Engineer: A tryptophan sits on a helix at this site of our target, a Gfo/Idh/MocA family oxidoreductase from an unclassified Okeania. The binder is a nanobody, and both chains are numbered sequentially.

Target: MTDTLRFGIVGTGWIARVIAQGLVDAKNCALVGVASRSISRAQEFGQQFGDVKGFDSWQDLIAWSGVDAIYIATPTALKEEIAVVAAQQKKHVLVDKPFY

Starting binder: QVQLVESGGGLVQAGGSLRLSCAASGSLSGVIVMGWYRQAPGKQRELVAAISIKGLAGYADSVKGRFTLSRDNAKNTVYLQMNSLKPEDTAVYYCNVAGLRSYWGQGTQVTVSS

A model of the two together, with the target as the first chain:
């Protein structure tokens, strides 16, 4: 049991970079993983922020026991699918959401 | 609870500038990012710019080079400097603070006439 929530990010775009820095700077949060369809992009992105594990699938990131919460930083079309899968696996879900 | 108060909107001619302010008050623990969204009539709300607590900012392609987001930590306020405004920038602009919970301002209208 830890006071620190371990976050994974899905996506490696400009908003993912801002969120990653925010997580690194925040108390009681840590960035532990990032997923991209390109493993090299995920690894390169993660290296900018410390000891961050790269994944080549968002499904593998969500299933990983090292993560507690998922920040979804992908285009709108994928957000709902990723959120449903993360919730089914009992992970906290955060999304920069579009509004109705 | 976090309250957000936007100001600085208005009517401006194309090519002009406006500066939006968003003052945050209340419990700010757990905040990861602050930012601005906008919603034009008949369109979905879109992310415009976001800034981390310590000042890393990012921008949507449509505003890159024209808009600058900055943060005054002493006042818990973010500023969106909007230069070279175009009619397509016309929208209601909403401040957002995000982390484990998300908070929104009431919106401020920006109208850019041709």

How do they meet?

Analyst: That tryptophan, target W14, lies against binder L47 and A50. Further along the helix, binder V33 meets I19, I32 meets G22 and L23, S52 and L56 meet Q21, and K54 meets D25. All structures and binding effects here are computed, not measured. Each variant is built on and compared with the template, the best design so far.

Engineer: What would you anticipate from G58→Y in the binder's CDR2?

Analyst: A large decline in predicted binding. The glycine grazes target W14 and V18, and with tyrosine no reliable pose emerges. There is probably no room for a ring.

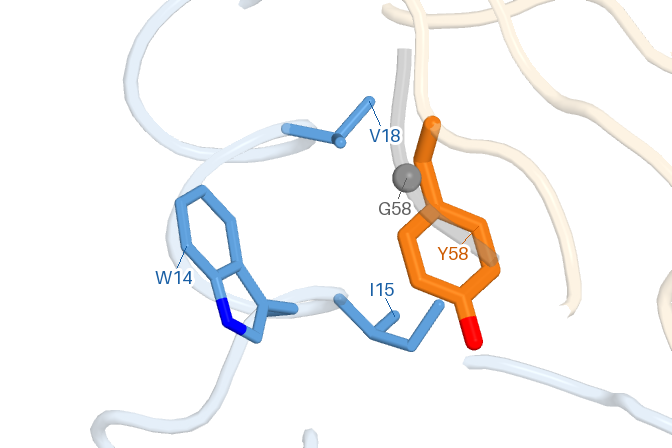
G58→Y near target W14, I15 and V18, with the old side chain gray, the new orange and target residues blue. These views use one predicted model apiece and draw its polar contacts as dashes; the text follows the consensus of the predictions, so the two can differ.

Engineer: Is I32→H with S52→Q and G99→M a gain, a loss or neutral?

Analyst: A large predicted loss, with no dependable pose. Histidine brings polarity to the nonpolar contact with target G22 and L23, while glutamine and methionine add bulk beside target Q21 and L94. Any could be responsible.

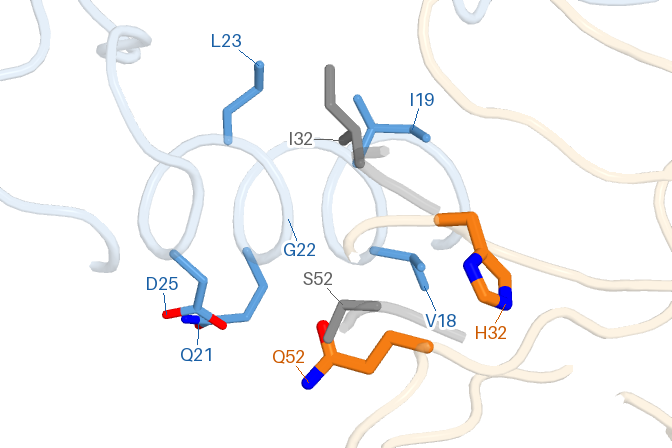
S52→Q and I32→H with target V18, I19, Q21, G22, L23 and D25.

Engineer: How do S52→G and A98→W affect the bound state?

Analyst: It is predicted to be destabilised. The CDR3 tryptophan reaches target I19, Y71 and L94, and binder K54 gains a salt bridge to D25. But glycine gives up target Q21, and binder L100 leaves target L5. New contacts need not mean a better interface.

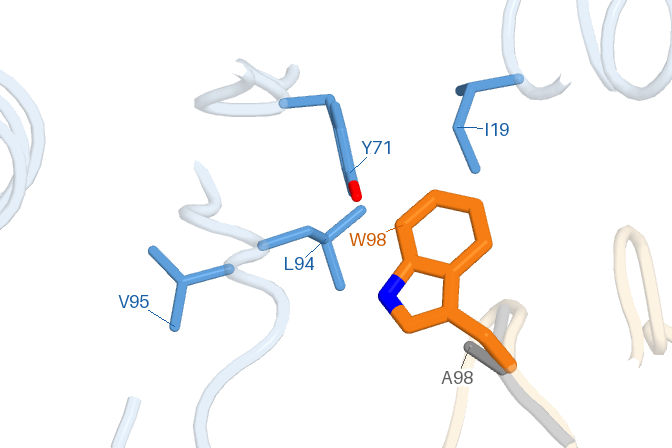
A98→W with target I19, Y71, L94 and V95.

Engineer: What do you expect from A50→V, G58→K and Y59→Q?

Analyst: A steep predicted decline. All three original residues touch target W14, the latter two lightly, and the variant has no convincing placement. Larger side chains at 50 and 58 may crowd that ring.

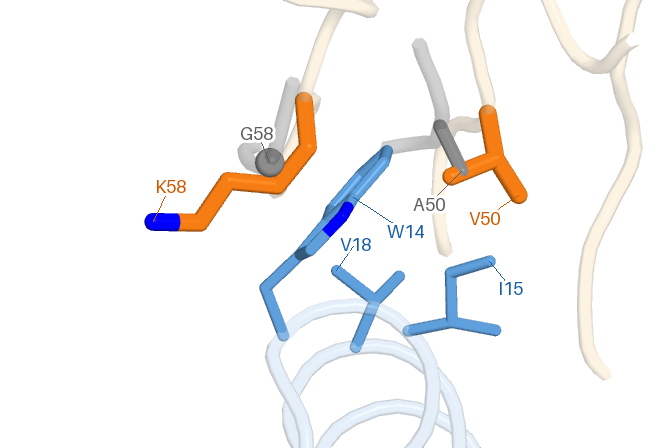
A50→V and G58→K with target W14, I15 and V18.

Engineer: How would you label K54→H with L56→F?

Analyst: A predicted loss. Histidine still meets target D25, and phenylalanine adds V18 to leucine's R17 and Q21 contacts. Binder S52 loses Q21, however, so the rings may disturb how CDR2 sits.

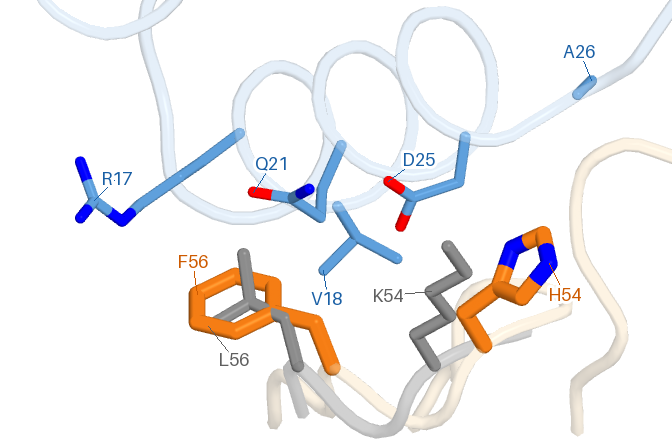
L56→F and K54→H with target R17, V18, Q21, D25 and A26.

Engineer: What does G58→V do to the complex?

Analyst: It strongly destabilises the modelled complex, leaving no trustworthy pose. Even valine seems too much beside target W14 and V18, or the binder's backbone may need glycine's flexibility.

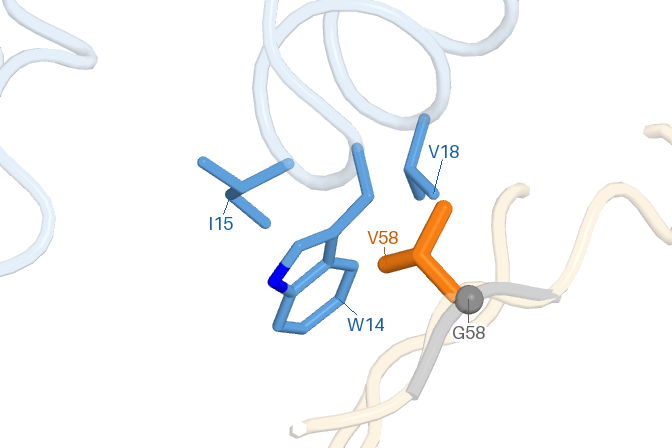
G58→V laid onto the template's pose, with target W14, I15 and V18.

Engineer: What outcome follows L56→F, G58→R and G99→Y?

Analyst: Predicted binding falls sharply, and the binder finds no clear position. All three add bulk, near target R17, W14 and L94 respectively. Losing G58 could suffice, judging by its single substitutions.

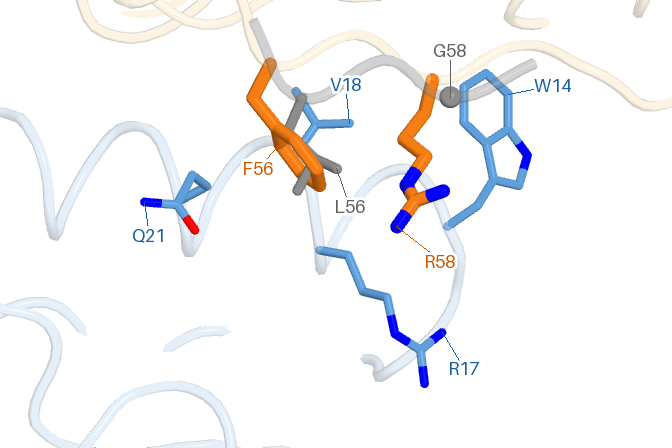
L56→F and G58→R with target W14, R17, V18 and Q21.

Engineer: Gain, loss or neutral for A98→N?

Analyst: Neutral, as predicted. Alanine has no steady contact, while asparagine hydrogen-bonds to the backbone of target V95. That bond may only repay the cost of taking the amide out of water. The template keeps alanine.

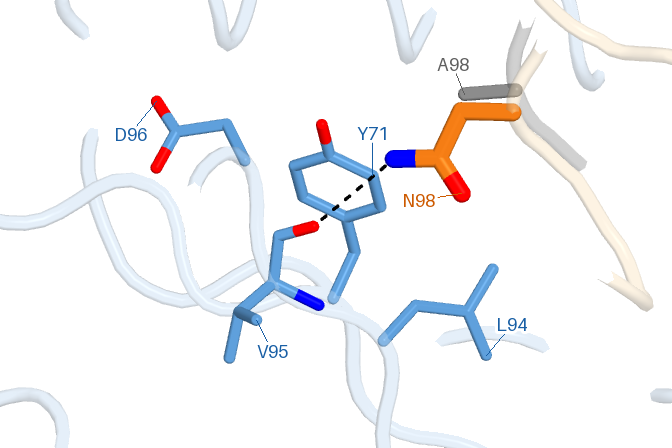
A98→N with target Y71, L94, V95 and D96.

Engineer: How does the bound state respond to A50→E, L56→Y and G58→R?

Analyst: It is greatly destabilised in the prediction, with no credible pose. Two charged side chains replace tiny residues against target W14, plausibly a poor match, though neither is separated from the tyrosine's effect.

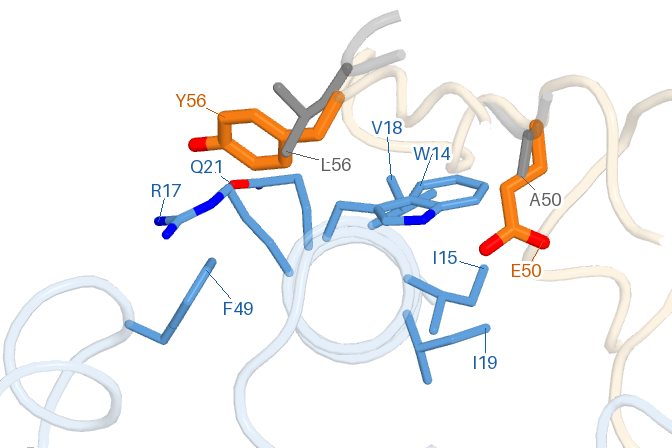
L56→Y and A50→E laid onto the template's pose, with target W14, I15, R17, V18, I19, Q21 and F49.

Engineer: What would you anticipate from S52→N?

Analyst: A large predicted decline. Serine fits against target Q21, whereas asparagine leaves the pose unresolved. Both are polar, so size is the likelier problem.

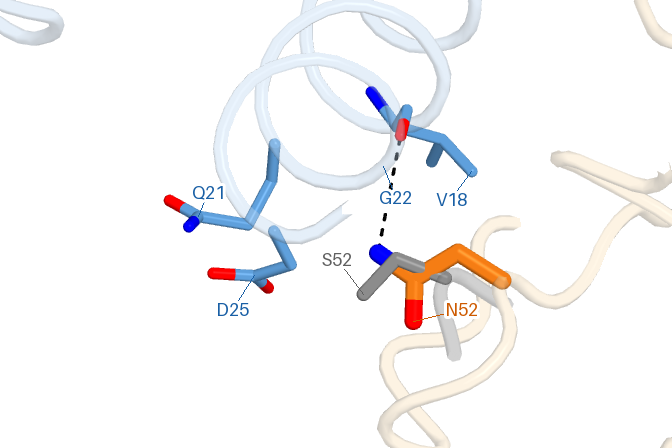
S52→N with target V18, Q21, G22 and D25.

Engineer: How would you label V33→I with I53→R?

Analyst: A predicted gain, and both enter the template. In CDR1, isoleucine keeps target I19 and adds V18, extending the hydrophobic contact. Position 53 has no steady partner either way. That points toward I33, though neither substitution appears alone.

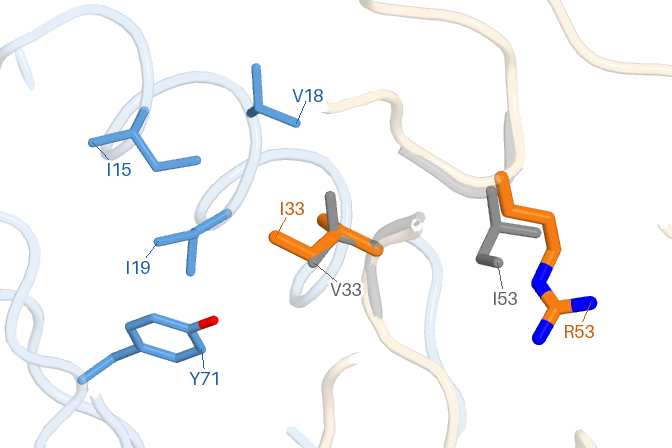
V33→I and I53→R with target I15, V18, I19 and Y71.

Engineer: What is the impact of S52→A, A98→N and R101→G?

Analyst: The modelled bound state is stabilised, and all three carry forward. Alanine holds target Q21 without a hydroxyl. Asparagine now hydrogen-bonds to target Y71 as well as the V95 backbone. Binder K54 gains a backbone hydrogen bond with D25, while L100 leaves target L5. Position 101 has no steady contact before or after. A98→N was neutral on the earlier template, so the credit stays with the set.

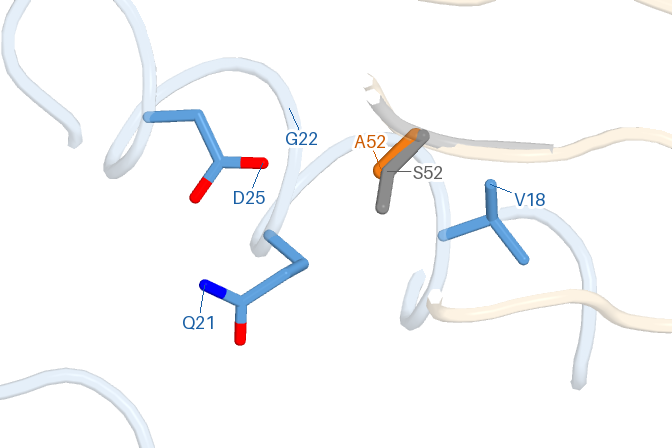
S52→A with target V18, Q21, G22 and D25.

Engineer: What do you expect from A52→W?

Analyst: A severe decline in predicted binding, with no settled pose. An indole probably cannot fit where a methyl meets target Q21.

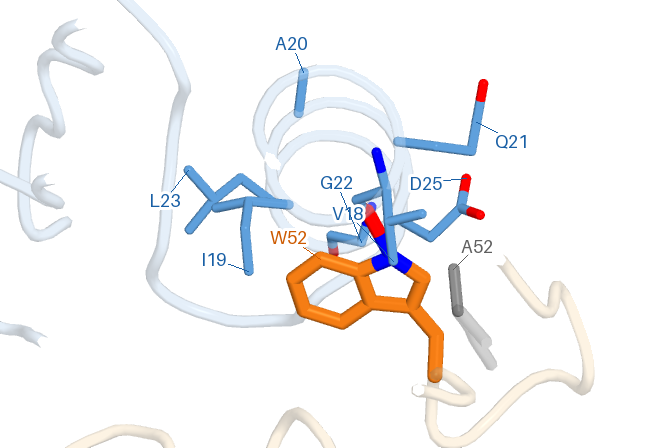
A52→W with target V18, I19, A20, Q21, G22, L23 and D25.

Engineer: Gain, loss or neutral for S29→K, A50→G and L56→D?

Analyst: A large predicted loss. Position 29 stays off the interface, glycine drops a light touch on target I15, and aspartate only brushes V18 and Q21, losing R17 despite their opposite charges. Binder I33 loses I19, A52 loses Q21, and K54 loses its backbone bond. Removing nonpolar surface may loosen the whole face.

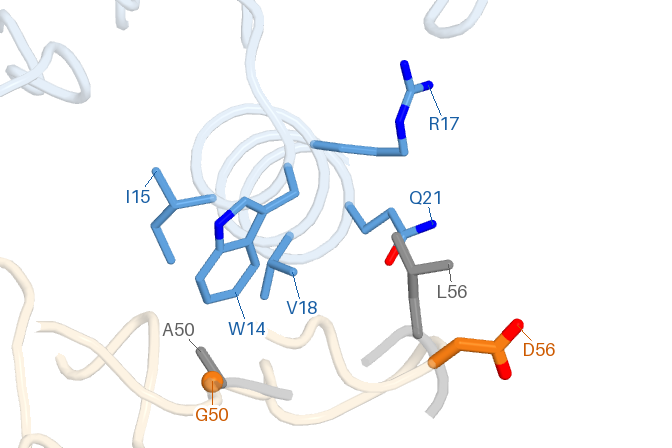
L56→D and A50→G with target W14, I15, R17, V18 and Q21.

Engineer: How do I33→L, A50→S and G58→S affect the complex?

Analyst: They are predicted to destabilise it heavily, and no reliable pose remains. Leucine reshapes the contact with target V18 and I19, and the serines put hydroxyls by W14. Even modest changes can add up, though their shares are unknown.

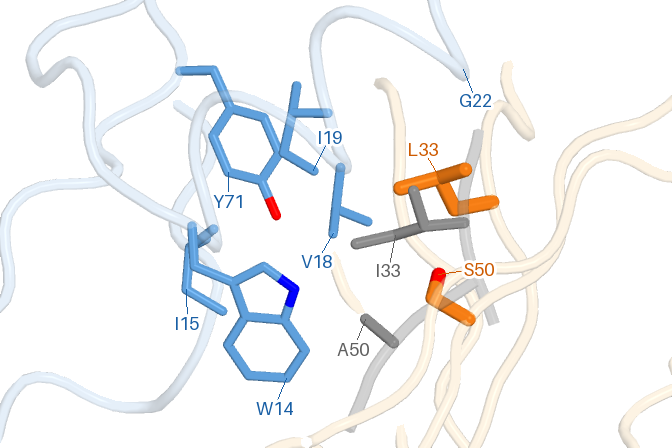
I33→L and A50→S with target W14, I15, V18, I19, G22 and Y71.

Engineer: What outcome follows A52→V?

Analyst: A large predicted decline, with the binder's placement uncertain. Valine is nonpolar like alanine, so its branching probably exceeds the space beside target Q21.

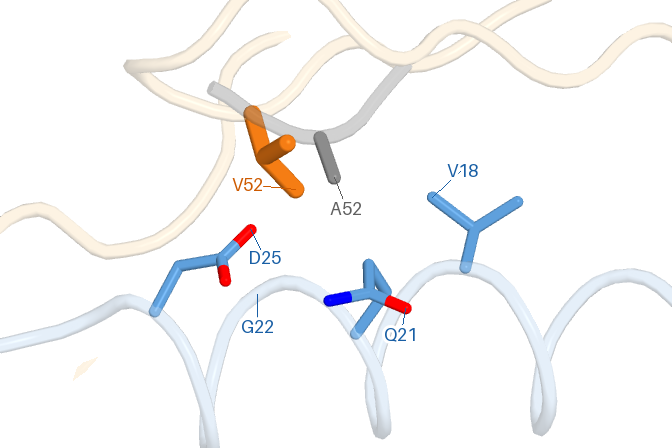
A52→V with target V18, Q21, G22 and D25.

Engineer: How would you label S29→G, G58→L and Y59→S?

Analyst: A heavy predicted loss, lacking a dependable pose. Binder S29 has no steady contact, while G58 and Y59 skim target W14. Filling position 58 is again the suspect, though not isolated here.

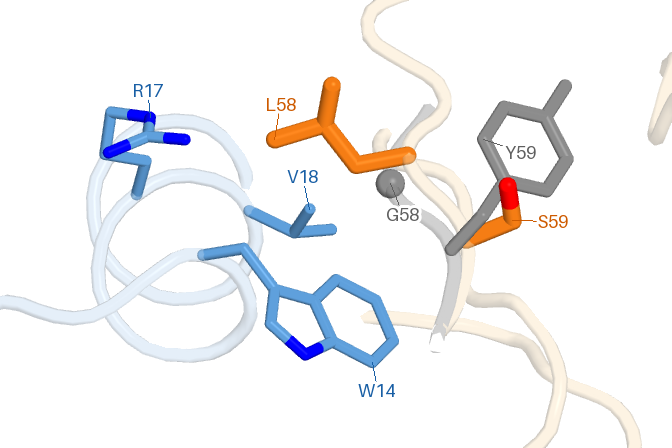
G58→L and Y59→S with target W14, R17 and V18.

Engineer: What do I51→R, L56→Y and G58→F do to the bound state?

Analyst: It is strongly destabilised in the model, with no clear arrangement. All three original residues border the target helix, at V18, Q21 and W14 respectively. A charge and two rings may overcrowd that face.

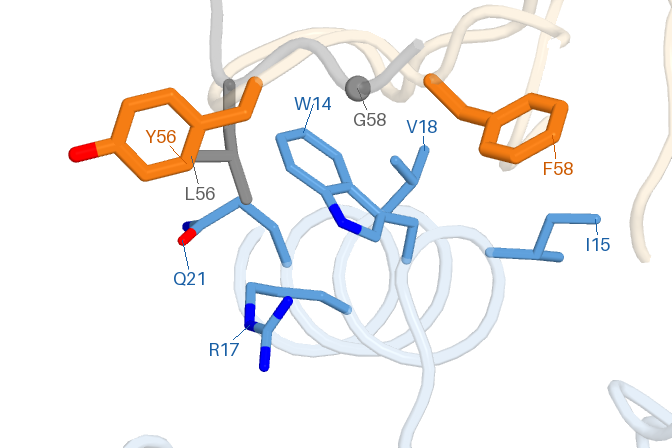
L56→Y and G58→F with target W14, I15, R17, V18 and Q21.

Engineer: What would you anticipate from M34→W?

Analyst: A predicted improvement, so it joins the template. Neither side chain makes steady target contact. Binder I32 gains target I19, while L56 loses R17. Tryptophan may reposition CDR1 from within the nanobody, but the contacts don't establish why it helps.

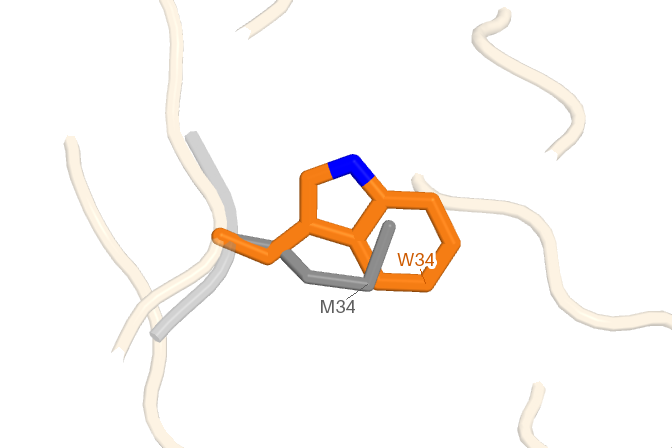
M34→W, with no target residue close enough to be drawn.

Engineer: Which design is best overall?

Analyst: That one, carrying V33→I, M34→W, S52→A, I53→R, A98→N and R101→G. Its predicted binding is far better than the start's, and its modelled interface is confident.

Final binder: QVQLVESGGGLVQAGGSLRLSCAASGSLSGVIIWGWYRQAPGKQRELVAAIARKGLAGYADSVKGRFTLSRDNAKNTVYLQMNSLKPEDTAVYYCNVNGLGSYWGQGTQVTVSS

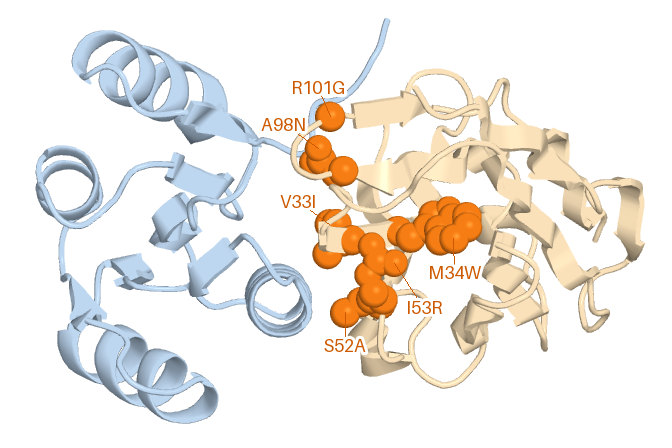
The final complex, target pale blue and binder pale orange, with side chains that differ from the start as orange spheres.

Engineer: So what does this target want from a binder?

Analyst: The predictions favor a close, largely hydrophobic fit along its helix. Binder L47 covers W14 and I15, I33 covers V18 and I19, L56 meets V18 and Q21, and I32 spans I19, G22, L23 and Y71. At the edges, binder K54 bonds with D25 through backbone, N98 offers an amide to Y71 and the V95 backbone, and framework Y37 and R45 rest against D96 and P98. Behind the interface, tryptophan is favored at binder 34.

They also favor small binder residues facing the helix: glycine at 58, alanine or serine at 52, and probably alanine at 50, which changed only alongside other substitutions. Avoid larger or branched side chains at 52 and 58, and be wary of rings or aspartate at 56, which appear only in combinations predicted to bind worse.